Researcher: The target is hydrogenase maturation factor HypA from Actinomycetota: MHELAIADAIVQVASRHAAGRRVVAIDVRVGHLRQVVKDSLLFSFELTAQGTALEGARLNLEAVPAAGTCRVCDAYGPLGGFPLSCARCGALNVEVLEGQELEVEAVEVETDEVEVEGQLARSGGST

The starting minibinder is: GKREFIFILNGKKFIAILEIFVDEDPNGYADVVIRVKLKNGTVEMRMRGVSKKDHKLIERRVKKGFKKLDPDLVDVIIRKVLKVLQ

This is the structural model for those sequences.
């Protein structure tokens, strides 16, 4: 399943950066052209995160609209429709610059360390 | 415990404690303090009496207040500030 594979990739990336700490939230940029069903991805993430440091974490999805350069108008702007076209003039001769993103942008983790000392990595690993 | 952000932005990694304090009045105007604690120091800025709906002003003020920070990090901070103000 498309969304299950994406969820697995998100879990792998977020786990690597969290380095054993409990993950509270993950921010992911998802381009519109990726054709991701939001609710399906959220469900797949919940399943894939079970039993990991990401269990219970909130997955925040930021949709990135398609945009780019129209080779007819020569301007940067929105791209839309099927087939993908310049929203300003309707031309199909476009260069896609945005809308294909699938990337983890932020991982929000809990830390037991207040400021003075402590073993942040050990505390995250002991749960 | 405290919360820490690990930002992954265009191949760059930033580890920060990000604190956004908002004091909003009933009319939708807010005083906002943004504090960014990085490994090499803390940077803070304040906006007074901003309309939470004036996103362009907020963006300009945050960019000016954090002009010495990496622009990719500032863009993420702006998005988080706007989300908090929704």
């Amino acid at each position: 399943m498309h969304e299950l594979a994406i969820a697995d990739a998100i879990v792998q990336v977020a786990s690597r950066h969290a380095a054993g700490r409990r993950v509270v939230a993950i921010d992911v940029r998802v381009g519109h052209l990726r054709q991701v069903v939001k609710d399906s991805l959220l469900f797949s993430f919940e399943l894939t995160a079970q039993g990991t440091a990401l269990e219970g974490a909130r997955l925040n999805l930021e949709a990135v609209p398609a945009a780019g350069t129209c080779r007819v108008c020569d301007a940067y702007g929105p791209l839309g429709g099927f087939p993908l076209s310049c929203a300003r003039c309707g031309a199909l001769n476009v260069e896609v610059l945005e809308g294909q993103e699938l990337e983890v942008e932020a991982v929000e983790v809990e830390t037991d360390e207040v400021e003075v000392e402590g073993q942040l990595a050990r505390s995250g690993g002991s749960t | 415990g405290k919360r820490e952000f690990i930002f992954i932005l265009n191949g760059k990694k930033f580890i920060a404690i990000l604190e956004i304090f908002v004091d909003e009045d009933p009319n939708g105007y807010a005083d906002v303090v943004i504090r960014v604690k990085l490994k090499n120091g803390t940077v803070e800025m304040r906006m007074r009496g901003v309309s939470k709906k004036d996103h362009k002003l907020i963006e300009r003020r945050v960019k000016k207040g954090f002009k010495k920070l990496d622009p990719d990090l500032v863009d993420v901070i702006i998005r988080k500030v706007l989300k908090v103000l929704q």

Modeller: All structures and binding outcomes here come from computation rather than measurement.

Researcher: In the first trial, do the binder replacements K2I and F5L tighten or loosen the modelled complex?

Modeller: Neither; it is about unchanged. Ile2, in a loop, keeps its backbone hydrogen bond to target Thr111 and adds side-chain contact with Thr111, Glu113 and Val114, to no evident benefit. Leu5, in the first strand, rests against target Glu108 as Phe5 does. The starting design remains the reference, our best so far.

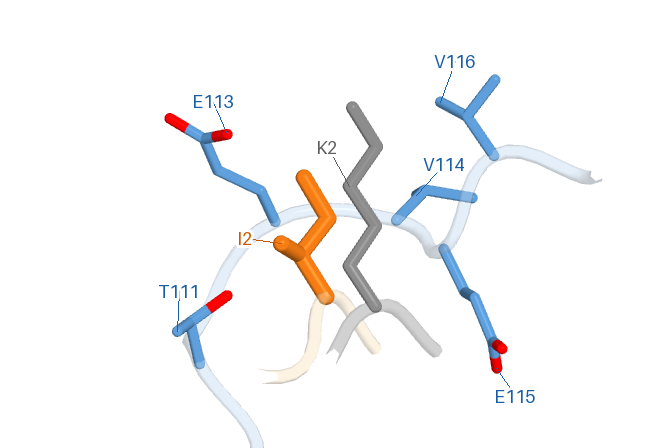
K2I near target Thr111, Glu113 and Val114, with the old binder laid onto the new pose, old side chain gray, new orange and target residues blue. Dashes in these pictures mark polar contacts in a single prediction; a bond that most other predictions lack is treated as absent in the text.

Researcher: Do K13N and R79H favour or disfavour binding?

Modeller: They strongly disfavour predicted binding, leaving no reliable pose. In the reference, binder Lys13 only grazes target His17, while Arg79, in the second helix, forms salt bridges with target Glu62 and Glu105 despite nearby Arg29. Shorter, mostly neutral histidine probably cannot sustain them, though neither replacement is isolated.

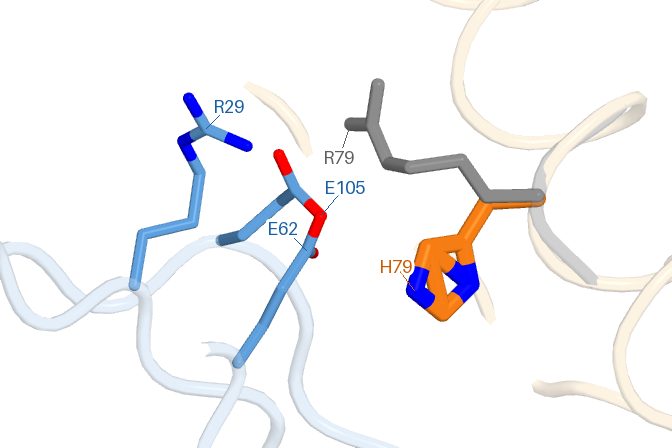
R79H laid onto the earlier pose, near target Arg29, Glu62 and Glu105.

Researcher: Is the I6Q and K80L variant better, worse or the same?

Modeller: Predicted to be far worse, with no dependable placement. Binder Ile6 lies against target His17 and Val109, its backbone bonded to Val107, and binder Lys80 pairs with target Asp27. Making the first polar and the second uncharged could cost both interactions.

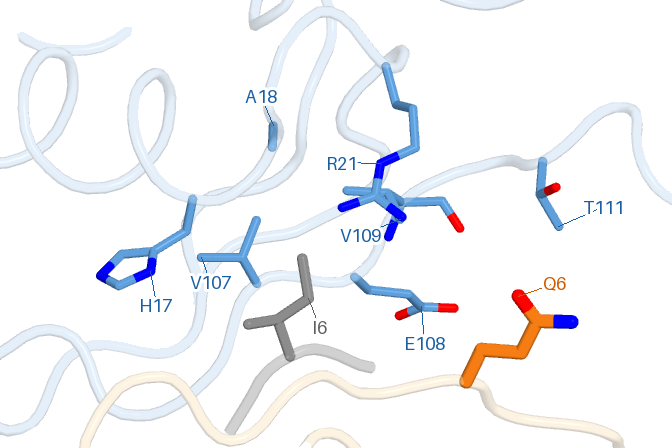
I6Q laid onto the earlier pose, near target His17, Val107 and Val109.

Researcher: How do E4A and G11S affect the favourability of binding?

Modeller: It goes up in the model, and this becomes the reference. Ala4 gives up a salt bridge with target Arg21 but keeps its backbone bond to Val109; binder position 11 has no lasting contact either way. The pose shifts: binder Ile8 gains target Val104, while binder Lys2 loses its bond to Thr111 and Arg3 loses Glu108. These contacts don't readily explain the gain.

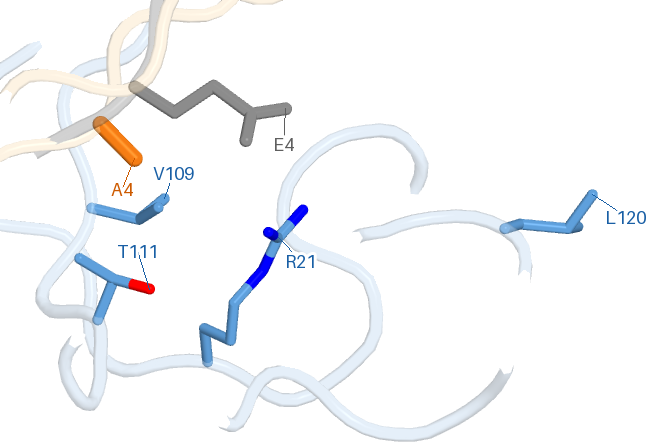
E4A near target Arg21, Val109 and Thr111.

Researcher: Do I6M and K80R tighten or loosen the complex?

Modeller: They are predicted to loosen it greatly, and no credible pose emerges. Binder Lys80 now pairs with target Glu105, and arginine preserves that charge. Flexible methionine may fit between target His17 and Val109 less well than branched isoleucine, but either replacement could contribute.

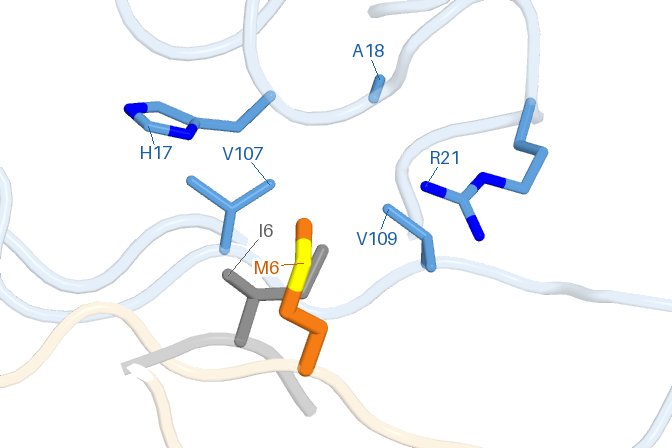
I6M near target His17, Val107 and Val109.

Researcher: Do I20V and E24P favour or disfavour binding?

Modeller: They favour predicted binding, and both join the reference. Neither position, in the binder's second strand, steadily touches the target before or after. Yet the pose shifts, restoring the backbone bond from binder Lys2 to target Thr111 and setting binder Arg3 against target Val24 and Glu108. The effect is presumably indirect, through the binder's shape.

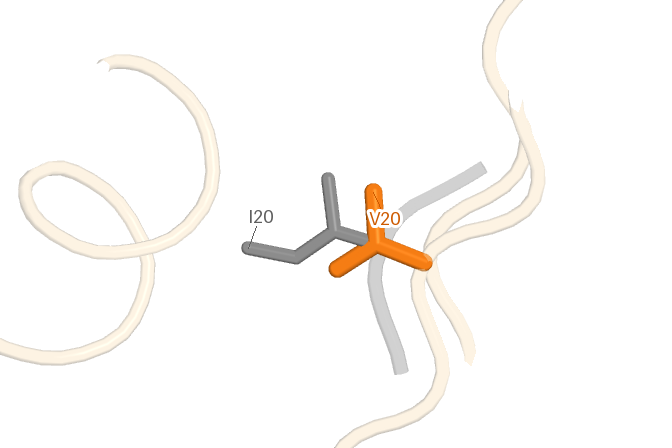
I20V, with no target residue close enough to draw.

Researcher: Is R61Y with K80Y better, worse or the same?

Modeller: Far worse, by prediction. Binder position 61, in the first helix, stays off the interface. Tyr80 loses the salt bridge to target Glu105, and in the shifted pose binder Arg3 stops resting on target Glu108. The missing positive charge is a plausible cause.

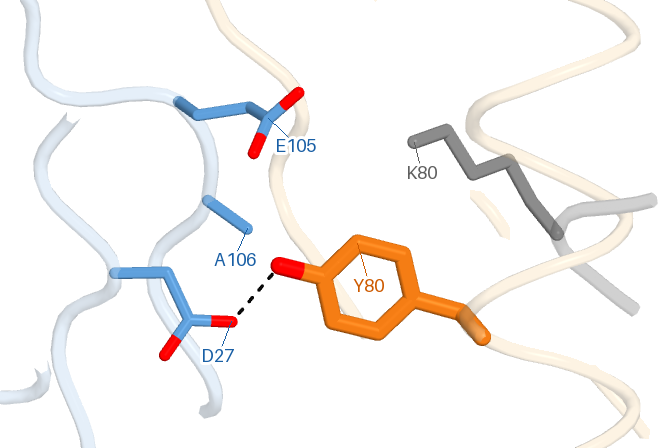
K80Y near target Asp27, Glu105 and Ala106.

Researcher: What happens to favourability with F5H and I8Y?

Modeller: It falls sharply in the model. Binder His5 retains contact with target Glu108. Tyr8 keeps isoleucine's contacts with target His17 and Val104 and its backbone bond to Glu105, adding a hydrogen bond to His17 and contact with Glu105 and Ala106. But binder Ile6 loses His17 and Val109, suggesting that the bulky ring displaces a valuable neighbour.

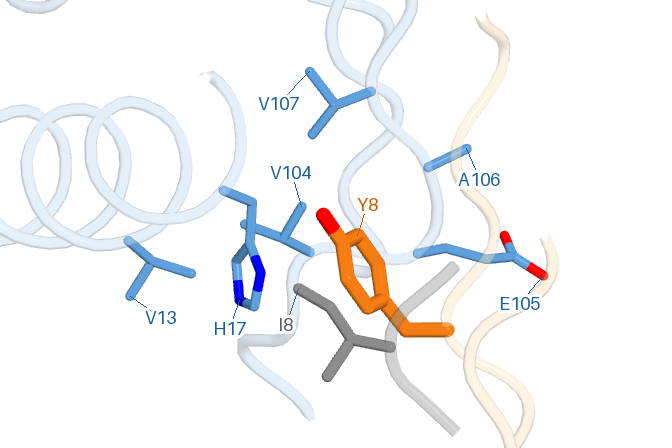
I8Y near target His17, Val104, Glu105 and Ala106.

Researcher: Do I17T and D31L tighten or loosen the complex?

Modeller: Neither, in the model. Binder Thr17 only brushes target His17, which isoleucine contacts fully, and Leu31, in the third strand, trades target Val116 for Glu115. As the pose shifts, binder Glu19 pairs with target Arg21 but nears like-charged Glu113, binder Phe21 meets target Thr111, and binder Arg3 slips off Glu108. Gains and losses may cancel.

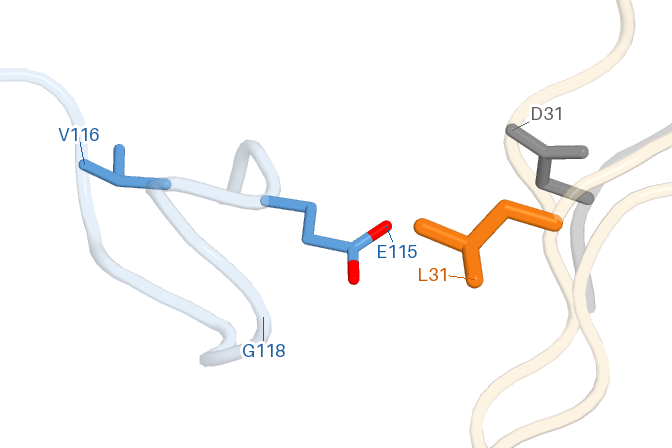
D31L near target Glu115 and Val116.

Researcher: Do F5N and F21E favour or disfavour binding?

Modeller: They are predicted to do neither. Binder Asn5 still lies against target Glu108, so a ring seems unnecessary there. Binder Glu21 gives up phenylalanine's contact with target Glu113 and just skims Thr111. The shifted pose adds a hydrogen bond from binder Lys2 to Thr111 and a salt bridge from binder Glu19 to target Arg21, perhaps offsetting Arg3's lost contact with Glu108.

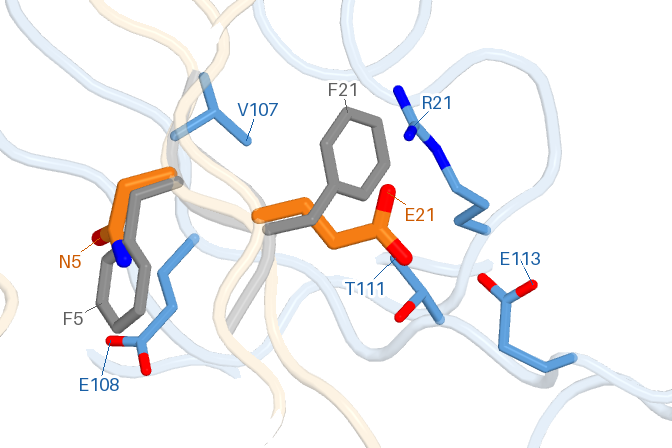
F5N and F21E near target Arg21, Glu108, Thr111 and Glu113.

Researcher: Is R3Y with V33I better, worse or the same?

Modeller: Far worse in the prediction, with a different pose. Binder Arg3 lies across target Val24, Glu108 and Glu110 and forms a salt bridge with Glu108; Tyr3 merely grazes Ala121 and Arg122. Binder position 33 stays marginal, near target Val116. Arginine's reach and charge probably help position the strand.

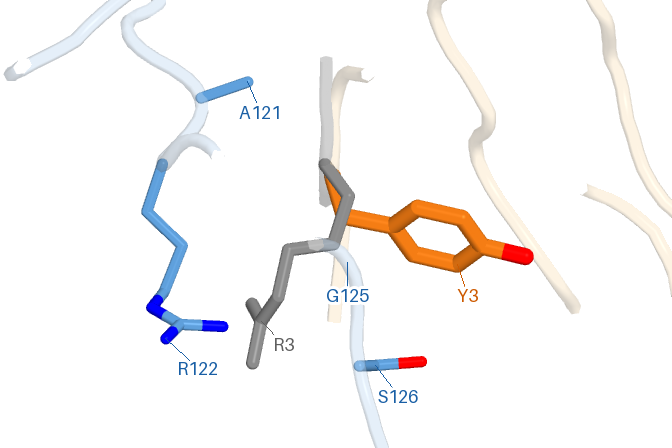
R3Y near target Ala121 and Arg122, with the old binder laid onto the new pose.

Researcher: How do I8D and V33I affect favourability?

Modeller: The computed favourability drops steeply. Binder Asp8 hydrogen-bonds to target His17 but loses the nonpolar contacts with His17 and Val104 and the backbone bond to Glu105. Ile33 gains target Val114 as the pose shifts. Aspartate likely suits this hydrophobic spot poorly, although V33I may contribute.

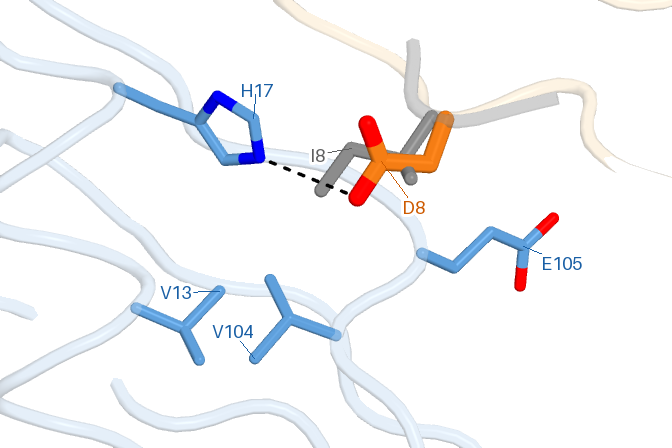
I8D near target His17, Val104 and Glu105.

Researcher: Do R35K and R61Q tighten or loosen the complex?

Modeller: Neither; the modelled complex is about as stable. Binder Lys35 forms a salt bridge with target Glu115, which arginine hardly reaches, and position 61 still has no steady contact. A charge pair on this target loop apparently adds little.

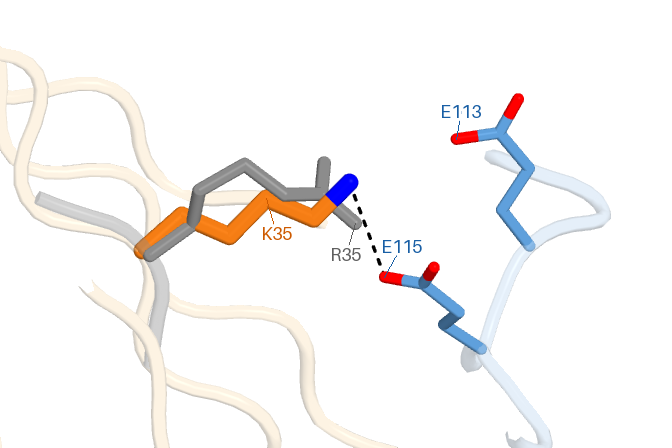
R35K near target Glu113 and Glu115.

Researcher: Do I6L and R48K favour or disfavour binding?

Modeller: They heavily disfavour predicted binding. Binder Leu6 keeps the backbone bond and touches target Val107 and Val109, but loses His17. Lys48, in the fourth strand, drops faint contacts with target Val116 and Gln119, and binder Lys2 no longer rests against Thr111. Side-chain shape at position 6 may matter beyond hydrophobicity.

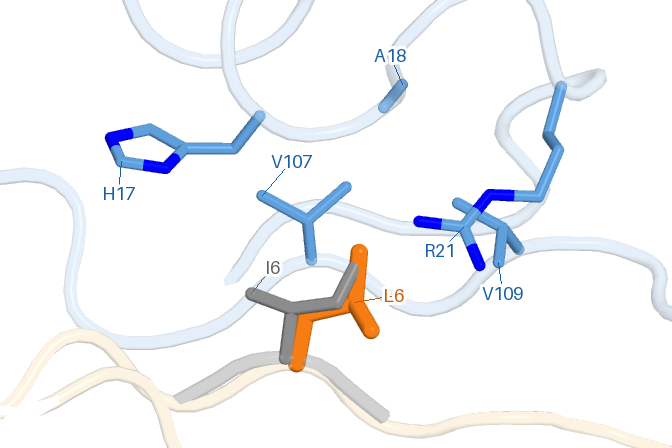
I6L near target His17, Val107 and Val109.

Researcher: Is R3I with R46K better, worse or the same?

Modeller: Predicted to be far worse, and the binder sits differently. Ile3 loses all of arginine's target contacts, and Lys46 loses the hydrogen bond to the backbone of target Glu115. This again points to Arg3, without excluding position 46.

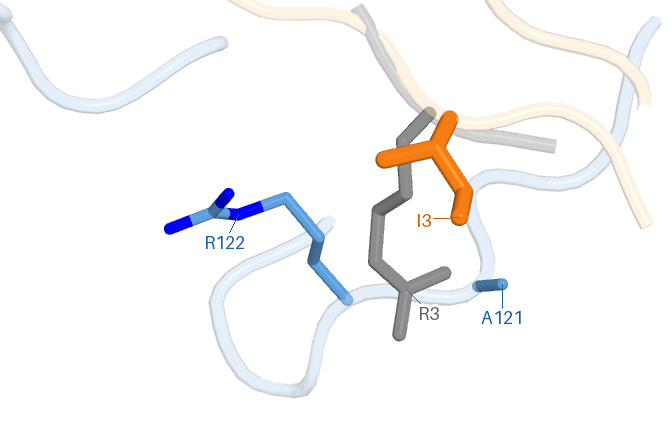
R3I near target Ala121 and Arg122, with the old binder laid onto the new pose.

Researcher: How does favourability respond to D31S and R48Q?

Modeller: It is essentially unaffected in the model. Binder Ser31 loses contact with target Val116, and Gln48 swaps faint contacts with Val116 and Gln119 for one with Glu117. Both positions look dispensable.

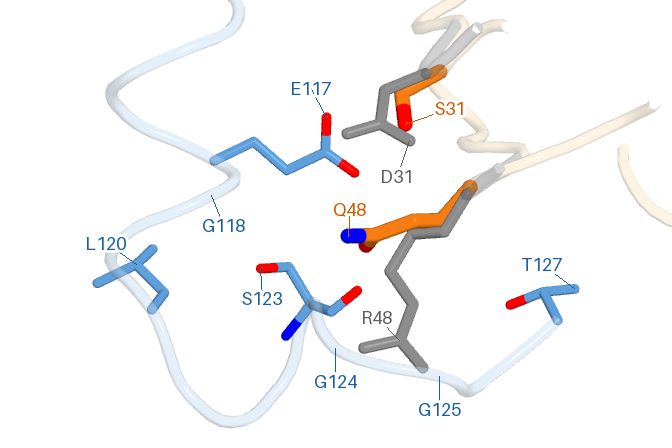
R48Q and D31S near target Glu117, Gly118 and Leu120.

Researcher: Do A4I and F7Y tighten or loosen the complex?

Modeller: They loosen the modelled complex. Binder Ile4 keeps alanine's backbone bond to target Val109 and contact with Thr111, and Tyr7 sits against target Ala106 like phenylalanine. Both add bulk, but the unchanged contacts leave the loss unexplained.

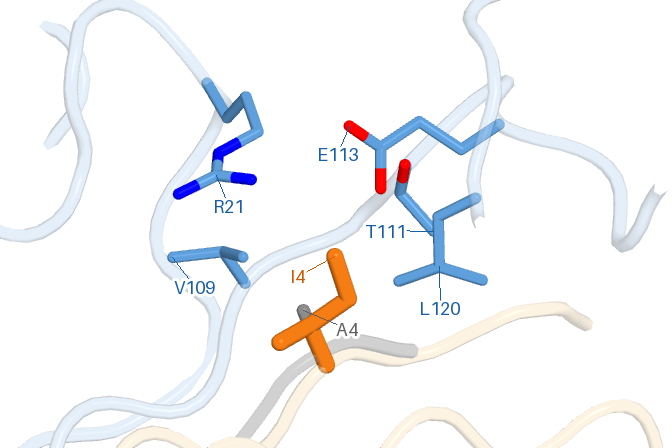
A4I near target Arg21, Val109 and Thr111.

Researcher: Do R3A and K80R favour or disfavour binding?

Modeller: They strongly disfavour it, by prediction. Binder Arg80 maintains the salt bridge to target Glu105, but Ala3 abandons Val24, Glu108 and Glu110, only brushing Val109 and Thr111. The pose shifts and binder Lys2 loses its backbone bond to Thr111. Removing Arg3 is the likelier cause.

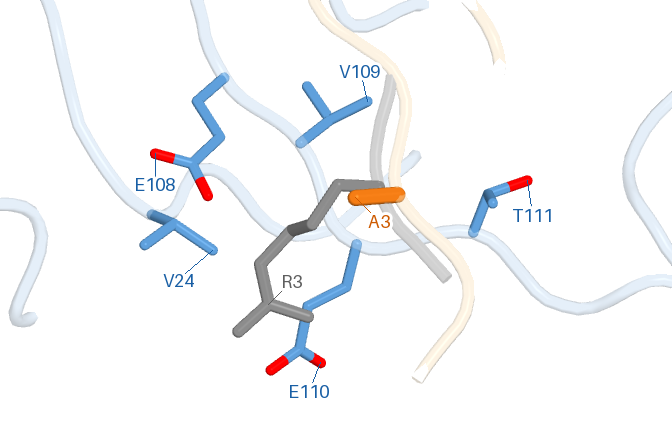
R3A near target Val24, Glu108 and Glu110.

Researcher: Is I6V with K80R better, worse or the same?

Modeller: Worse in the model, with a shifted pose. Binder Arg80 again pairs with target Glu105. Val6 keeps target His17 and the backbone bond to Val107 but loses Val109, perhaps because it is one carbon shorter. K80R is never tried alone, so its share is unknown.

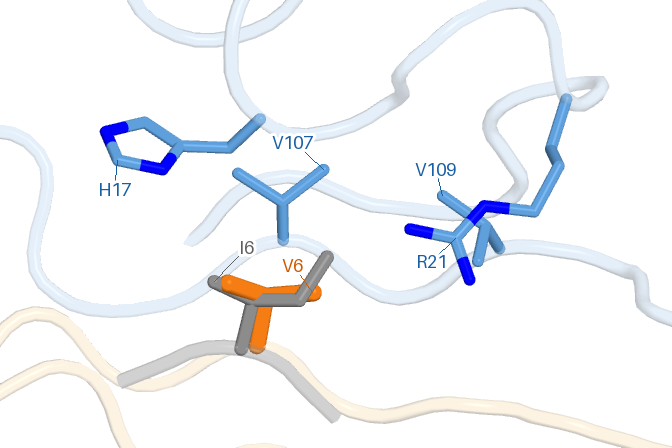
I6V near target His17, Val107 and Val109.

Researcher: Which design is best overall?

Modeller: The one carrying E4A, G11S, I20V and E24P, predicted to bind far better than the start, with a confidently modelled interface: GKRAFIFILNSKKFIAILEVFVDPDPNGYADVVIRVKLKNGTVEMRMRGVSKKDHKLIERRVKKGFKKLDPDLVDVIIRKVLKVLQ

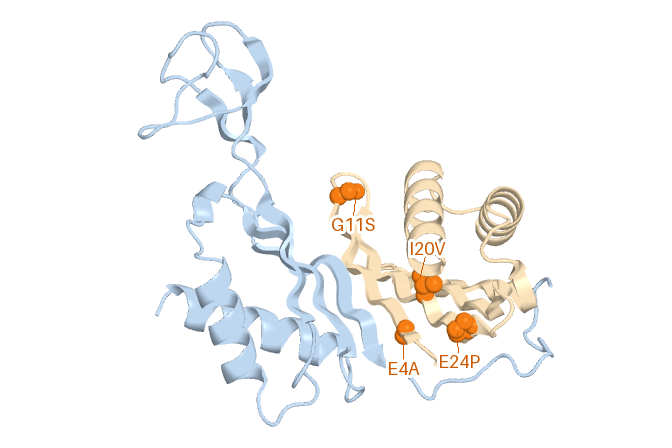
The final complex, target pale blue and binder pale orange, with side chains that differ from the start as orange spheres.

Researcher: What does this target want from a binder?

Modeller: The predictions favour a strand paired along the target's own, with backbone bonds from binder positions 2, 4, 6 and 8 to target Thr111, Val109, Val107 and Glu105. They favour long, positive Arg3 across target Val24, Glu108 and Glu110, isoleucines at 6 and 8 against target His17, Val109 and Val104, and Lys80 facing target Glu105. Ala4 and Phe7 are the safer choices, while binder positions 5, 21, 31 and 35 appear tolerant.

Because replacements come in pairs, these preferences are inferences. The predictions argue against removing the charges at binder positions 3, 79 or 80, reshaping Ile6, or putting a bulky or acidic side chain at 8. Extra contacts with the target's loop around Glu113 to Val116 bring no clear gain, whereas changes away from the interface can help, apparently by adjusting how the strand sits.